# An antibody interface with a Gordonia TY-Chap protein

The target was the TY-Chap central domain-containing protein from Gordonia.

Target sequence: MANVDAVKSKVQEFLVSNLNNVGLTKDGFTIRNGSAQIFVSVRQWGDKDTLVKFEVPVLFDVPRSPELYEYIAFHASDWVFGTIGLNASDEDPGKVVITLEHSLQGDYLDEPELMEAVRLLAQIGDKIDDELKSQFGGTRFHEDD

Starting antibody Fv, with heavy (HC) and light (LC) chains each numbered sequentially: VH: DVQLKQSGPGLVQPSQSLSITCTVSGFSLSIYGFHWVRQSPGKGLEWLGVIEPLGSAIYNAAFISRLTISKDNSKSQVFFKMNSLQANDTGIYYCGREDSKGNIAYWGQGTSVTVSS VL: DIQMTQTTSSLSASLGDRVTISCRASQDVDNYLNWYQQKPDGTVKLLIYYASNLQSGVPSRFSGSGSGTDYSLTISNLEQEDIATYFCQQLYKFPYTFGGGTKLEIK

This is the structural model for those sequences.
Amino acid sequence: MANVDAVKSKVQEFLVSNLNNVGLTKDGFTIRNGSAQIFVSVRQWGDKDTLVKFEVPVLFDVPRSPELYEYIAFHASDWVFGTIGLNASDEDPGKVVITLEHSLQGDYLDEPELMEAVRLLAQIGDKIDDELKSQFGGTRFHEDD
Amino acid sequence: DVQLKQSGPGLVQPSQSLSITCTVSGFSLSIYGFHWVRQSPGKGLEWLGVIEPLGSAIYNAAFISRLTISKDNSKSQVFFKMNSLQANDTGIYYCGREDSKGNIAYWGQGTSVTVSS
Amino acid sequence: DIQMTQTTSSLSASLGDRVTISCRASQDVDNYLNWYQQKPDGTVKLLIYYASNLQSGVPSRFSGSGSGTDYSLTISNLEQEDIATYFCQQLYKFPYTFGGGTKLEIK
Repeated sequence: MANVDAVKSKVQEFLVSNLNNVGLTKDGFTIRNGSAQIFVSVRQWGDKDTLVKFEVPVLFDVPRSPELYEYIAFHASDWVFGTIGLNASDEDPGKVVITLEHSLQGDYLDEPELMEAVRLLAQIGDKIDDELKSQFGGTRFHEDD
Repeated sequence: DVQLKQSGPGLVQPSQSLSITCTVSGFSLSIYGFHWVRQSPGKGLEWLGVIEPLGSAIYNAAFISRLTISKDNSKSQVFFKMNSLQANDTGIYYCGREDSKGNIAYWGQGTSVTVSS
Repeated sequence: DIQMTQTTSSLSASLGDRVTISCRASQDVDNYLNWYQQKPDGTVKLLIYYASNLQSGVPSRFSGSGSGTDYSLTISNLEQEDIATYFCQQLYKFPYTFGGGTKLEIK
């Protein structure tokens, strides 16, 4: 618990020092970058370690299809940062959310490493949301760019 | 014609929960964010949080442990629930809708809340 | 948190006067600064956004100015309906904090 709280405070300091749009959510922090939204949480990992988890919901309301599942199965790890996957929609069982996820070890995380991960995940999320939307449909997190 | 109408109790006992509903008309809830702001004699106006169009809420750190902001698009309602009220939570609570630039351009009439011991 | 200071809590003026209300931020807010009017009945209205832009439907006698940490709301040709409390708010960093308010009264 103390390590999680200390790492969370450190992560908050790094984010706030570099960005003016850091929001506090029930699960951690959120940042908007263009059409993408990044969620950052700090969690305990095993007995002694901490995990900094990044979640980028790329597209909502995406119709299920065998073509989508095959794409994810073969291309989930195409990027240096982040892995794409699918989450079920709570509201519509025929739909999914395409999500980009990444994790870093938290205990020794420094400011350059955190901010590079944020920058790269935001860039990748922004880049792939248009491409995947044209292939599979759905709605971007923010439609105003 | 944008209207925000608030409902909720005027008197709350200490340690109880406060629930306020902001009912909206004239626009879709899925387009704009909604803020909650309170006014108290001791602290003036305090920004409490905002719920974004897709349902993610952002909170003031001072309130996040006991405040939940949510909405139901089908009912055109935004919900405010705050637990563990104390005397210094007495004040007027407002909901407000963003415009396209993120400003709180439209305000509800306010809900006066008194926390009596 | 960014602190917003309105050093004048109460102000008296005569009809037709020009009134200036000041707001100081504890750090640069890059013109992400709004002004609100709260009438005695509790009604709140956005007047000025992004430091100097007049909100639609607001009389042109209201204007905003300033930059960095120092901002002002000016009311020219004061009218009876301008009896209210005026608040600034920064929208640069969460939480979006307000000034303490300036209550305007007419002599």

All the structures and binding effects here came from computed predictions, and none was measured.

## The HC loops and their neighbours

Let's begin with HC I58L and LC Y92Q. This mutant's grip on the target was predicted to loosen, so the starting design remained the parent, the best design so far and the basis for the next mutant.

In CDR-H2, HC I58 had rested against target G23 and T30, whereas leucine kept only T30. In CDR-L3, LC 92 merely traded a faint touch on target N20 for one on N21. Elsewhere, HC I64 lost target T25, and gains such as a salt bridge from HC E52 to target R32 did not compensate. Isoleucine's branching may have suited this surface better, but the changes were not separated.

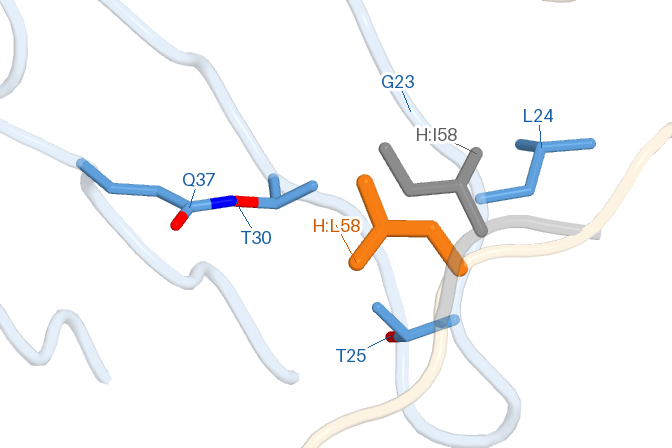
HC I58L is shown near target G23, T30 and Q37, with the old side chain gray, the new one orange and target residues blue. Here and below, any dashes link polar atoms that lie close in one sampled model; a bond that most other predictions lack is treated as absent in the text.

Next door in CDR-H2 came HC A57K. For this mutant, the modelled interface bound far worse, and the change was dropped. The alanine had only grazed target L24 and T25. With lysine, the antibody could not be placed reliably, which left us no new contacts to interpret. Perhaps a long, charged side chain was hard to accommodate there.

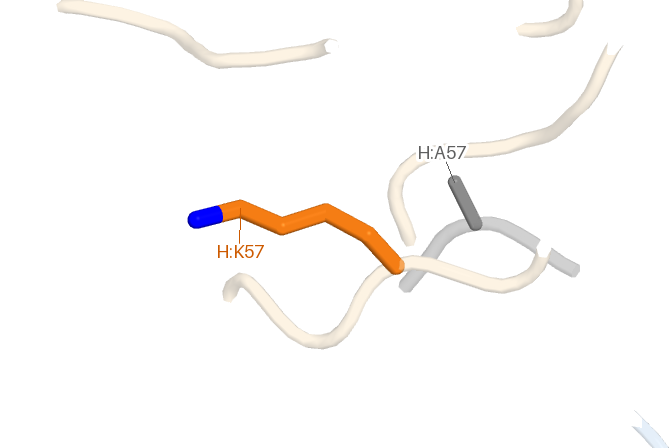
HC A57K is shown with no target residue close enough to be drawn.

Over in CDR-H3, the model said HC K101S left binding about as it was. Neither lysine nor serine made steady contact with the target, which fitted that indifference. The parent stayed.

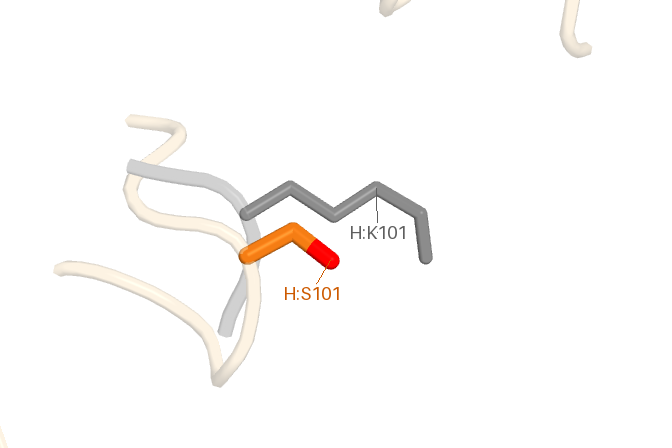
HC K101S appears without any target residue in drawing range.

HC L54W with LC Y92Q left predicted binding essentially unchanged, and neither was kept. HC L54, in CDR-H2, had leaned on target F60 and F141. Tryptophan kept F60 and reached target P57, V97 and T99, but it lost F141, and the antibody shifted its pose. LC Q92 again brushed target N21 in place of N20. So a larger hydrophobic footprint brought no net advantage in this pairing.

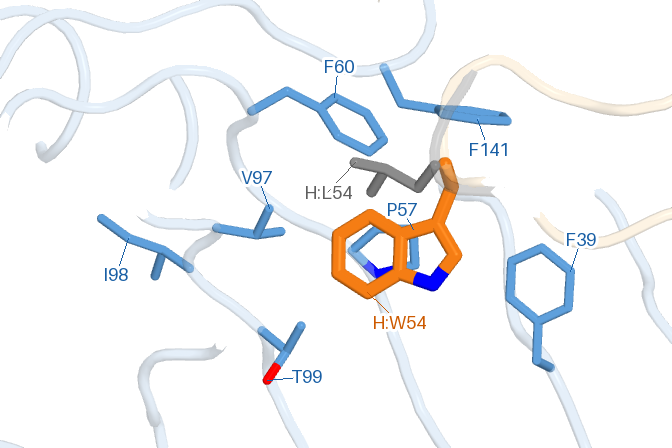
HC L54W is shown near target P57, F60, V97, T99 and F141, with the old binder laid onto the new pose.

What about HC S56Y with HC K101S? With these engineered in, the target was expected to find the antibody a tighter partner, and this mutant became the parent.

In CDR-H2, HC S56 had scarcely reached target F39, while tyrosine settled against it. HC L54 also gained target P57, and HC S28 and S30 formed hydrogen bonds to target E91. HC S101 still had no steady contact. Remember that HC K101S alone had made little difference, so the tyrosine was the likely source of the gain, plausibly because its ring offered a broad surface to the target's phenylalanine.

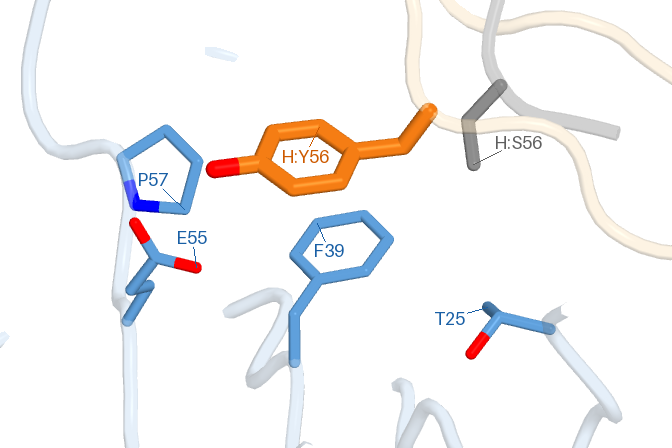
HC S56Y is shown beside target T25, F39, E55 and P57.

## CDR-L3 and CDR-H1

When HC I31V and LC F94P were applied, the computed hold on the target weakened sharply, and both were discarded.

LC F94 had lain against target N21 and G23, with a backbone hydrogen bond to N21. Proline retained only a slight touch on G23. In CDR-H1, HC 31 exchanged a marginal contact with target F60 for one with D61, and HC L54 lost target F141. Proline restricts a loop's shape and lacks a backbone NH, which made it a reasonable suspect, although the valine could have contributed.

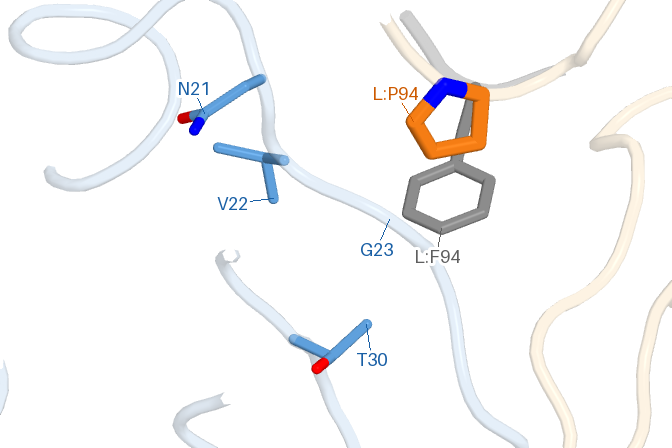
LC F94P is shown with target N21, V22, G23 and T30.

The predicted grip of the HC S28E mutant neither tightened nor loosened appreciably, so the serine stayed. This CDR-H1 residue had formed a hydrogen bond with target E91, and glutamate instead put one negative charge near another. You might have expected a penalty. But framework residue HC N73 picked up a hydrogen bond to the same E91, which may have offset the cost.

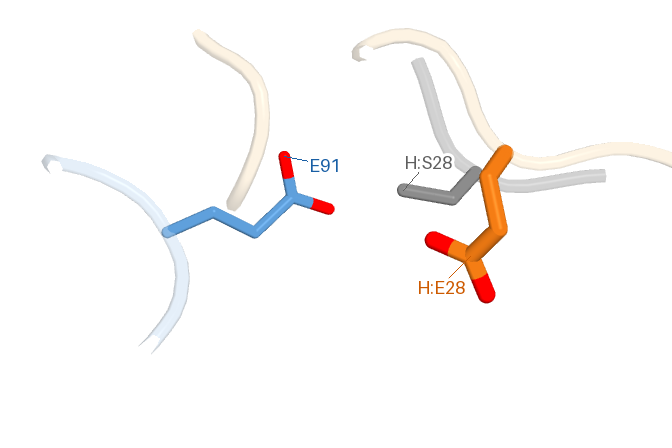
HC S28E is shown next to target E91.

For the LC K93G mutant, the modelled interface bound better, and glycine was carried into the new parent.

The local contacts did not explain this: lysine had lain against target N20 and N21, and glycine hardly met N21. The gains were on the other chain, where HC I31 and P53 closed onto target F60 and HC Y56 reached target F141. Meanwhile, HC S28 lost its bond to target E91, and HC L54 lost target P57. One reading was that a smaller, more flexible residue in CDR-L3 let the HC loops settle better against the target's aromatic side chains.

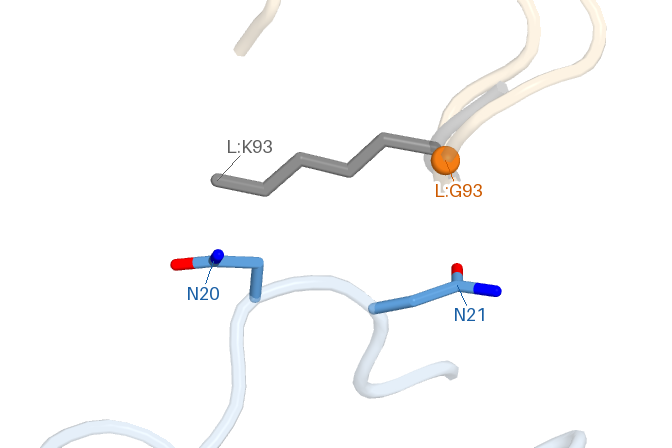
LC K93G is shown alongside target N20 and N21.

## The target surface from N20 to T30

Now take HC I58Q with LC F94T. The model said this pair greatly weakened the interface, and the parent was retained.

HC I58 had been touching target G23, T30 and F39, but glutamine held only T30. LC F94 had covered target N21, V22 and G23, whereas threonine skimmed V22 and G23 and lost the backbone hydrogen bond to N21. Farther away, HC I31 and P53 left target F60, and HC L54 left target V97. Both changes removed hydrophobic bulk around target G23, a plausible cause of the loss, though their shares remained unknown.

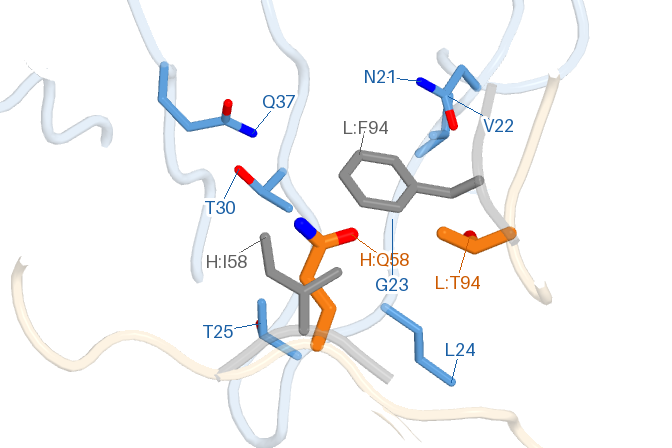
HC I58Q and LC F94T are shown around target N21, V22, G23 and T30.

HC I58L together with HC Y59W weakened predicted binding, and neither went forward. Once again leucine kept only target T30, this time giving up G23 and F39. At HC 59, also in CDR-H2, tryptophan preserved the backbone-to-backbone hydrogen bond with target L24 and the contact with K26, and added T25. LC Y92 gained a hydrogen bond to target N20 as well. The lost contacts thus pointed toward HC 58, although that position was never changed alone.

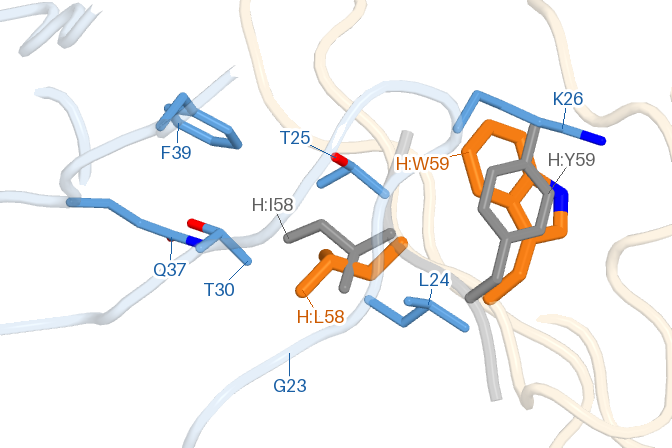
HC I58L and HC Y59W are shown with target G23, L24, T25, K26, T30 and F39.

With LC Y32K and LC F94Q built in, the target was predicted to find a tighter partner, and both changes entered the parent.

In CDR-L1, LC Y32 had rested on target D145 and hydrogen-bonded to it, while lysine found no steady contact. LC Q94 gave up phenylalanine's packing across target N21, V22 and G23, and a side-chain hydrogen bond to N21 replaced the backbone one. Around it, LC Y92 bonded to and packed against target N20, and LC Y96 bonded to target N21.

Asparagine amides can both donate and accept hydrogen bonds, so this polar network may have repaid the lost packing. The proline and threonine tried at LC 94 had made no such bond to N21. Still, we could not divide the credit between the two changes.

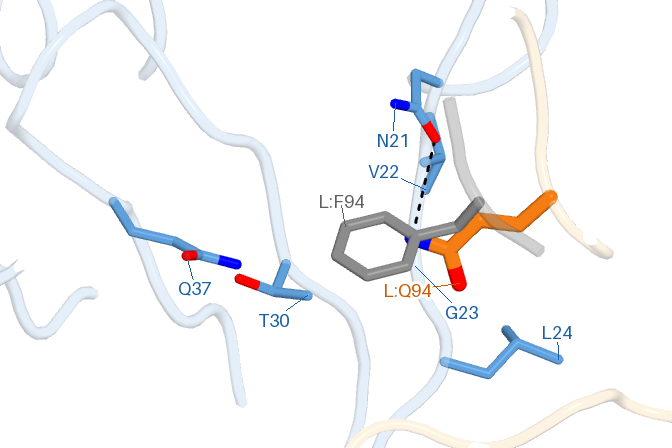
LC F94Q is shown near target N21, V22, G23 and T30.

## CDR-H2 and the surface around target F39

When HC Y56I and HC S100N were introduced, the modelled association became much weaker, so the parent stood.

HC Y56 had spanned target F39, P57 and F141. Isoleucine kept F39 and picked up T25, but let the others go. In CDR-H3, HC S100 had made a backbone hydrogen bond to target R32 and nestled against D144, whereas asparagine only brushed E143. HC P53 also lost target F60. Separate parts of the interface had thinned, and either could have accounted for the result.

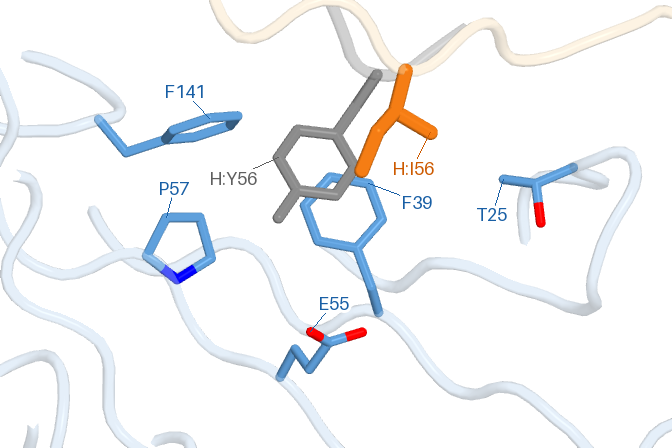
HC Y56I is shown among target T25, F39, P57 and F141.

The mutant combining HC Y56N with the reversal LC Q94F had a looser computed grip and was set aside. HC N56 touched target F39 without tyrosine's reach to P57 and F141. LC F94 recovered its old packing and backbone bond to target N21, in place of the glutamine's bond. HC S30 gained a bond to target E91, but HC E52 lost target F141, and HC P53 and L54 lost target F60. Poorer coverage of that hydrophobic patch was a plausible cause, though the reversal may also have mattered.

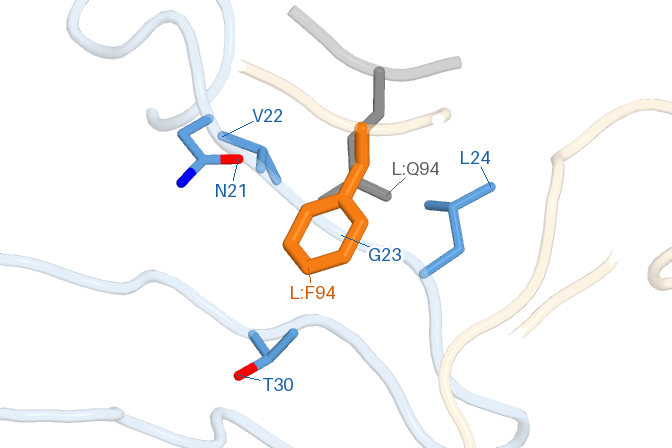
LC Q94F is shown beside target N21, V22, G23 and L24.

For the mutant with HC L54F and HC Y56R, the interface was predicted to bind far worse, and neither change was adopted.

Phenylalanine at HC 54 met the same target residues as leucine: P57, F60, V97 and F141. Arginine at HC 56 kept target F39 and formed a salt bridge with E55, but surrendered P57 and F141. HC I31 also lost target F60, and HC P53 lost target F141. Apparently the salt bridge could not make up for the lost packing, although the bulkier ring at HC 54 might have disturbed the fit too.

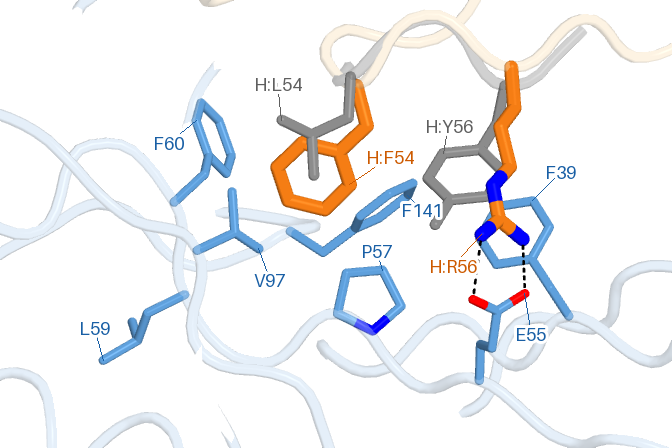
HC L54F and HC Y56R are shown with target F39, E55, P57, F60, V97 and F141.

The model said HC A57H severely weakened the interface, so the alanine remained. Both residues made only glancing contact with target L24 and T25, and the contacts therefore offered no explanation. Since lysine had also fared badly here, the loop may have needed a small residue to hold its shape.

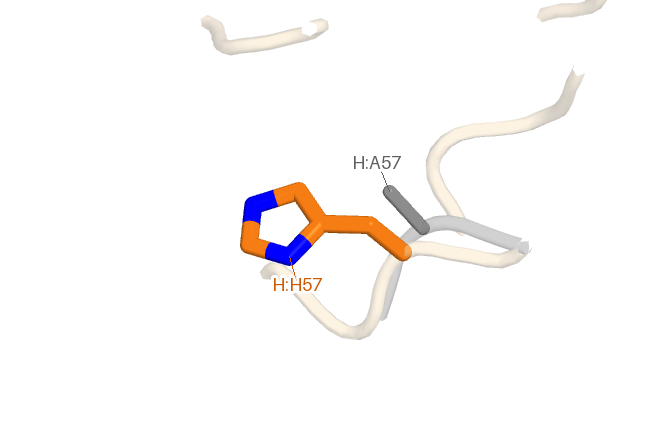
HC A57H is shown with no target residue near enough to appear.

## The whole interface

The best design carried HC S56Y and K101S together with LC Y32K, K93G and F94Q. It was predicted to bind far better than the start, and its interface was modelled with confidence.

Final sequence: VH: DVQLKQSGPGLVQPSQSLSITCTVSGFSLSIYGFHWVRQSPGKGLEWLGVIEPLGYAIYNAAFISRLTISKDNSKSQVFFKMNSLQANDTGIYYCGREDSSGNIAYWGQGTSVTVSS VL: DIQMTQTTSSLSASLGDRVTISCRASQDVDNKLNWYQQKPDGTVKLLIYYASNLQSGVPSRFSGSGSGTDYSLTISNLEQEDIATYFCQQLYGQPYTFGGGTKLEIK

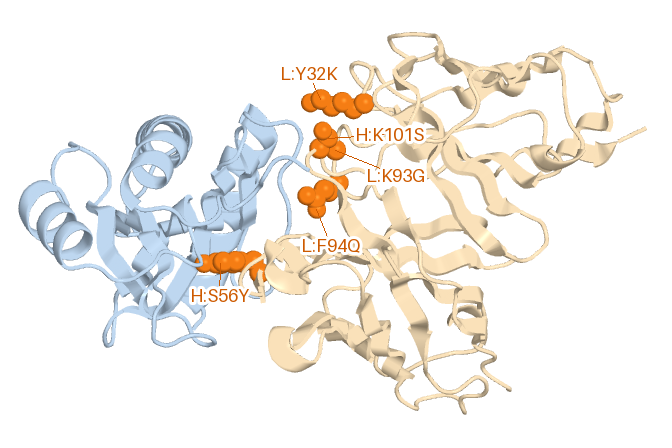
The final complex is shown with the target pale blue, the binder pale orange and the side chains that differ from the start as orange spheres.

So what did this target want? The predictions favored hydrophobic coverage of target F39, P57, F60, V97 and F141, supplied by tyrosine at HC 56 and leucine at HC 54, with support from HC I31, E52 and P53. Beside them, they favored a small alanine at HC 57 and isoleucine at HC 58, against target G23 and T30. In CDR-L3, they favored glycine at LC 93 and hydrogen-bonding side chains, LC Y92, Q94 and Y96, facing target N20 and N21.

Backbone hydrogen bonds also tied HC Y59 to target L24, framework HC I64 and L67 to target K26, and HC S100 to target R32, while HC N73 bonded to target E91. Side-chain preferences at those positions were not established.

The clearest thing to avoid was bulk at HC 57. With less certainty, because the changes came in pairs, the predictions also argued against leucine or glutamine at HC 58, proline or threonine at LC 94, and giving up the aromatic ring at HC 56, even in exchange for a salt bridge.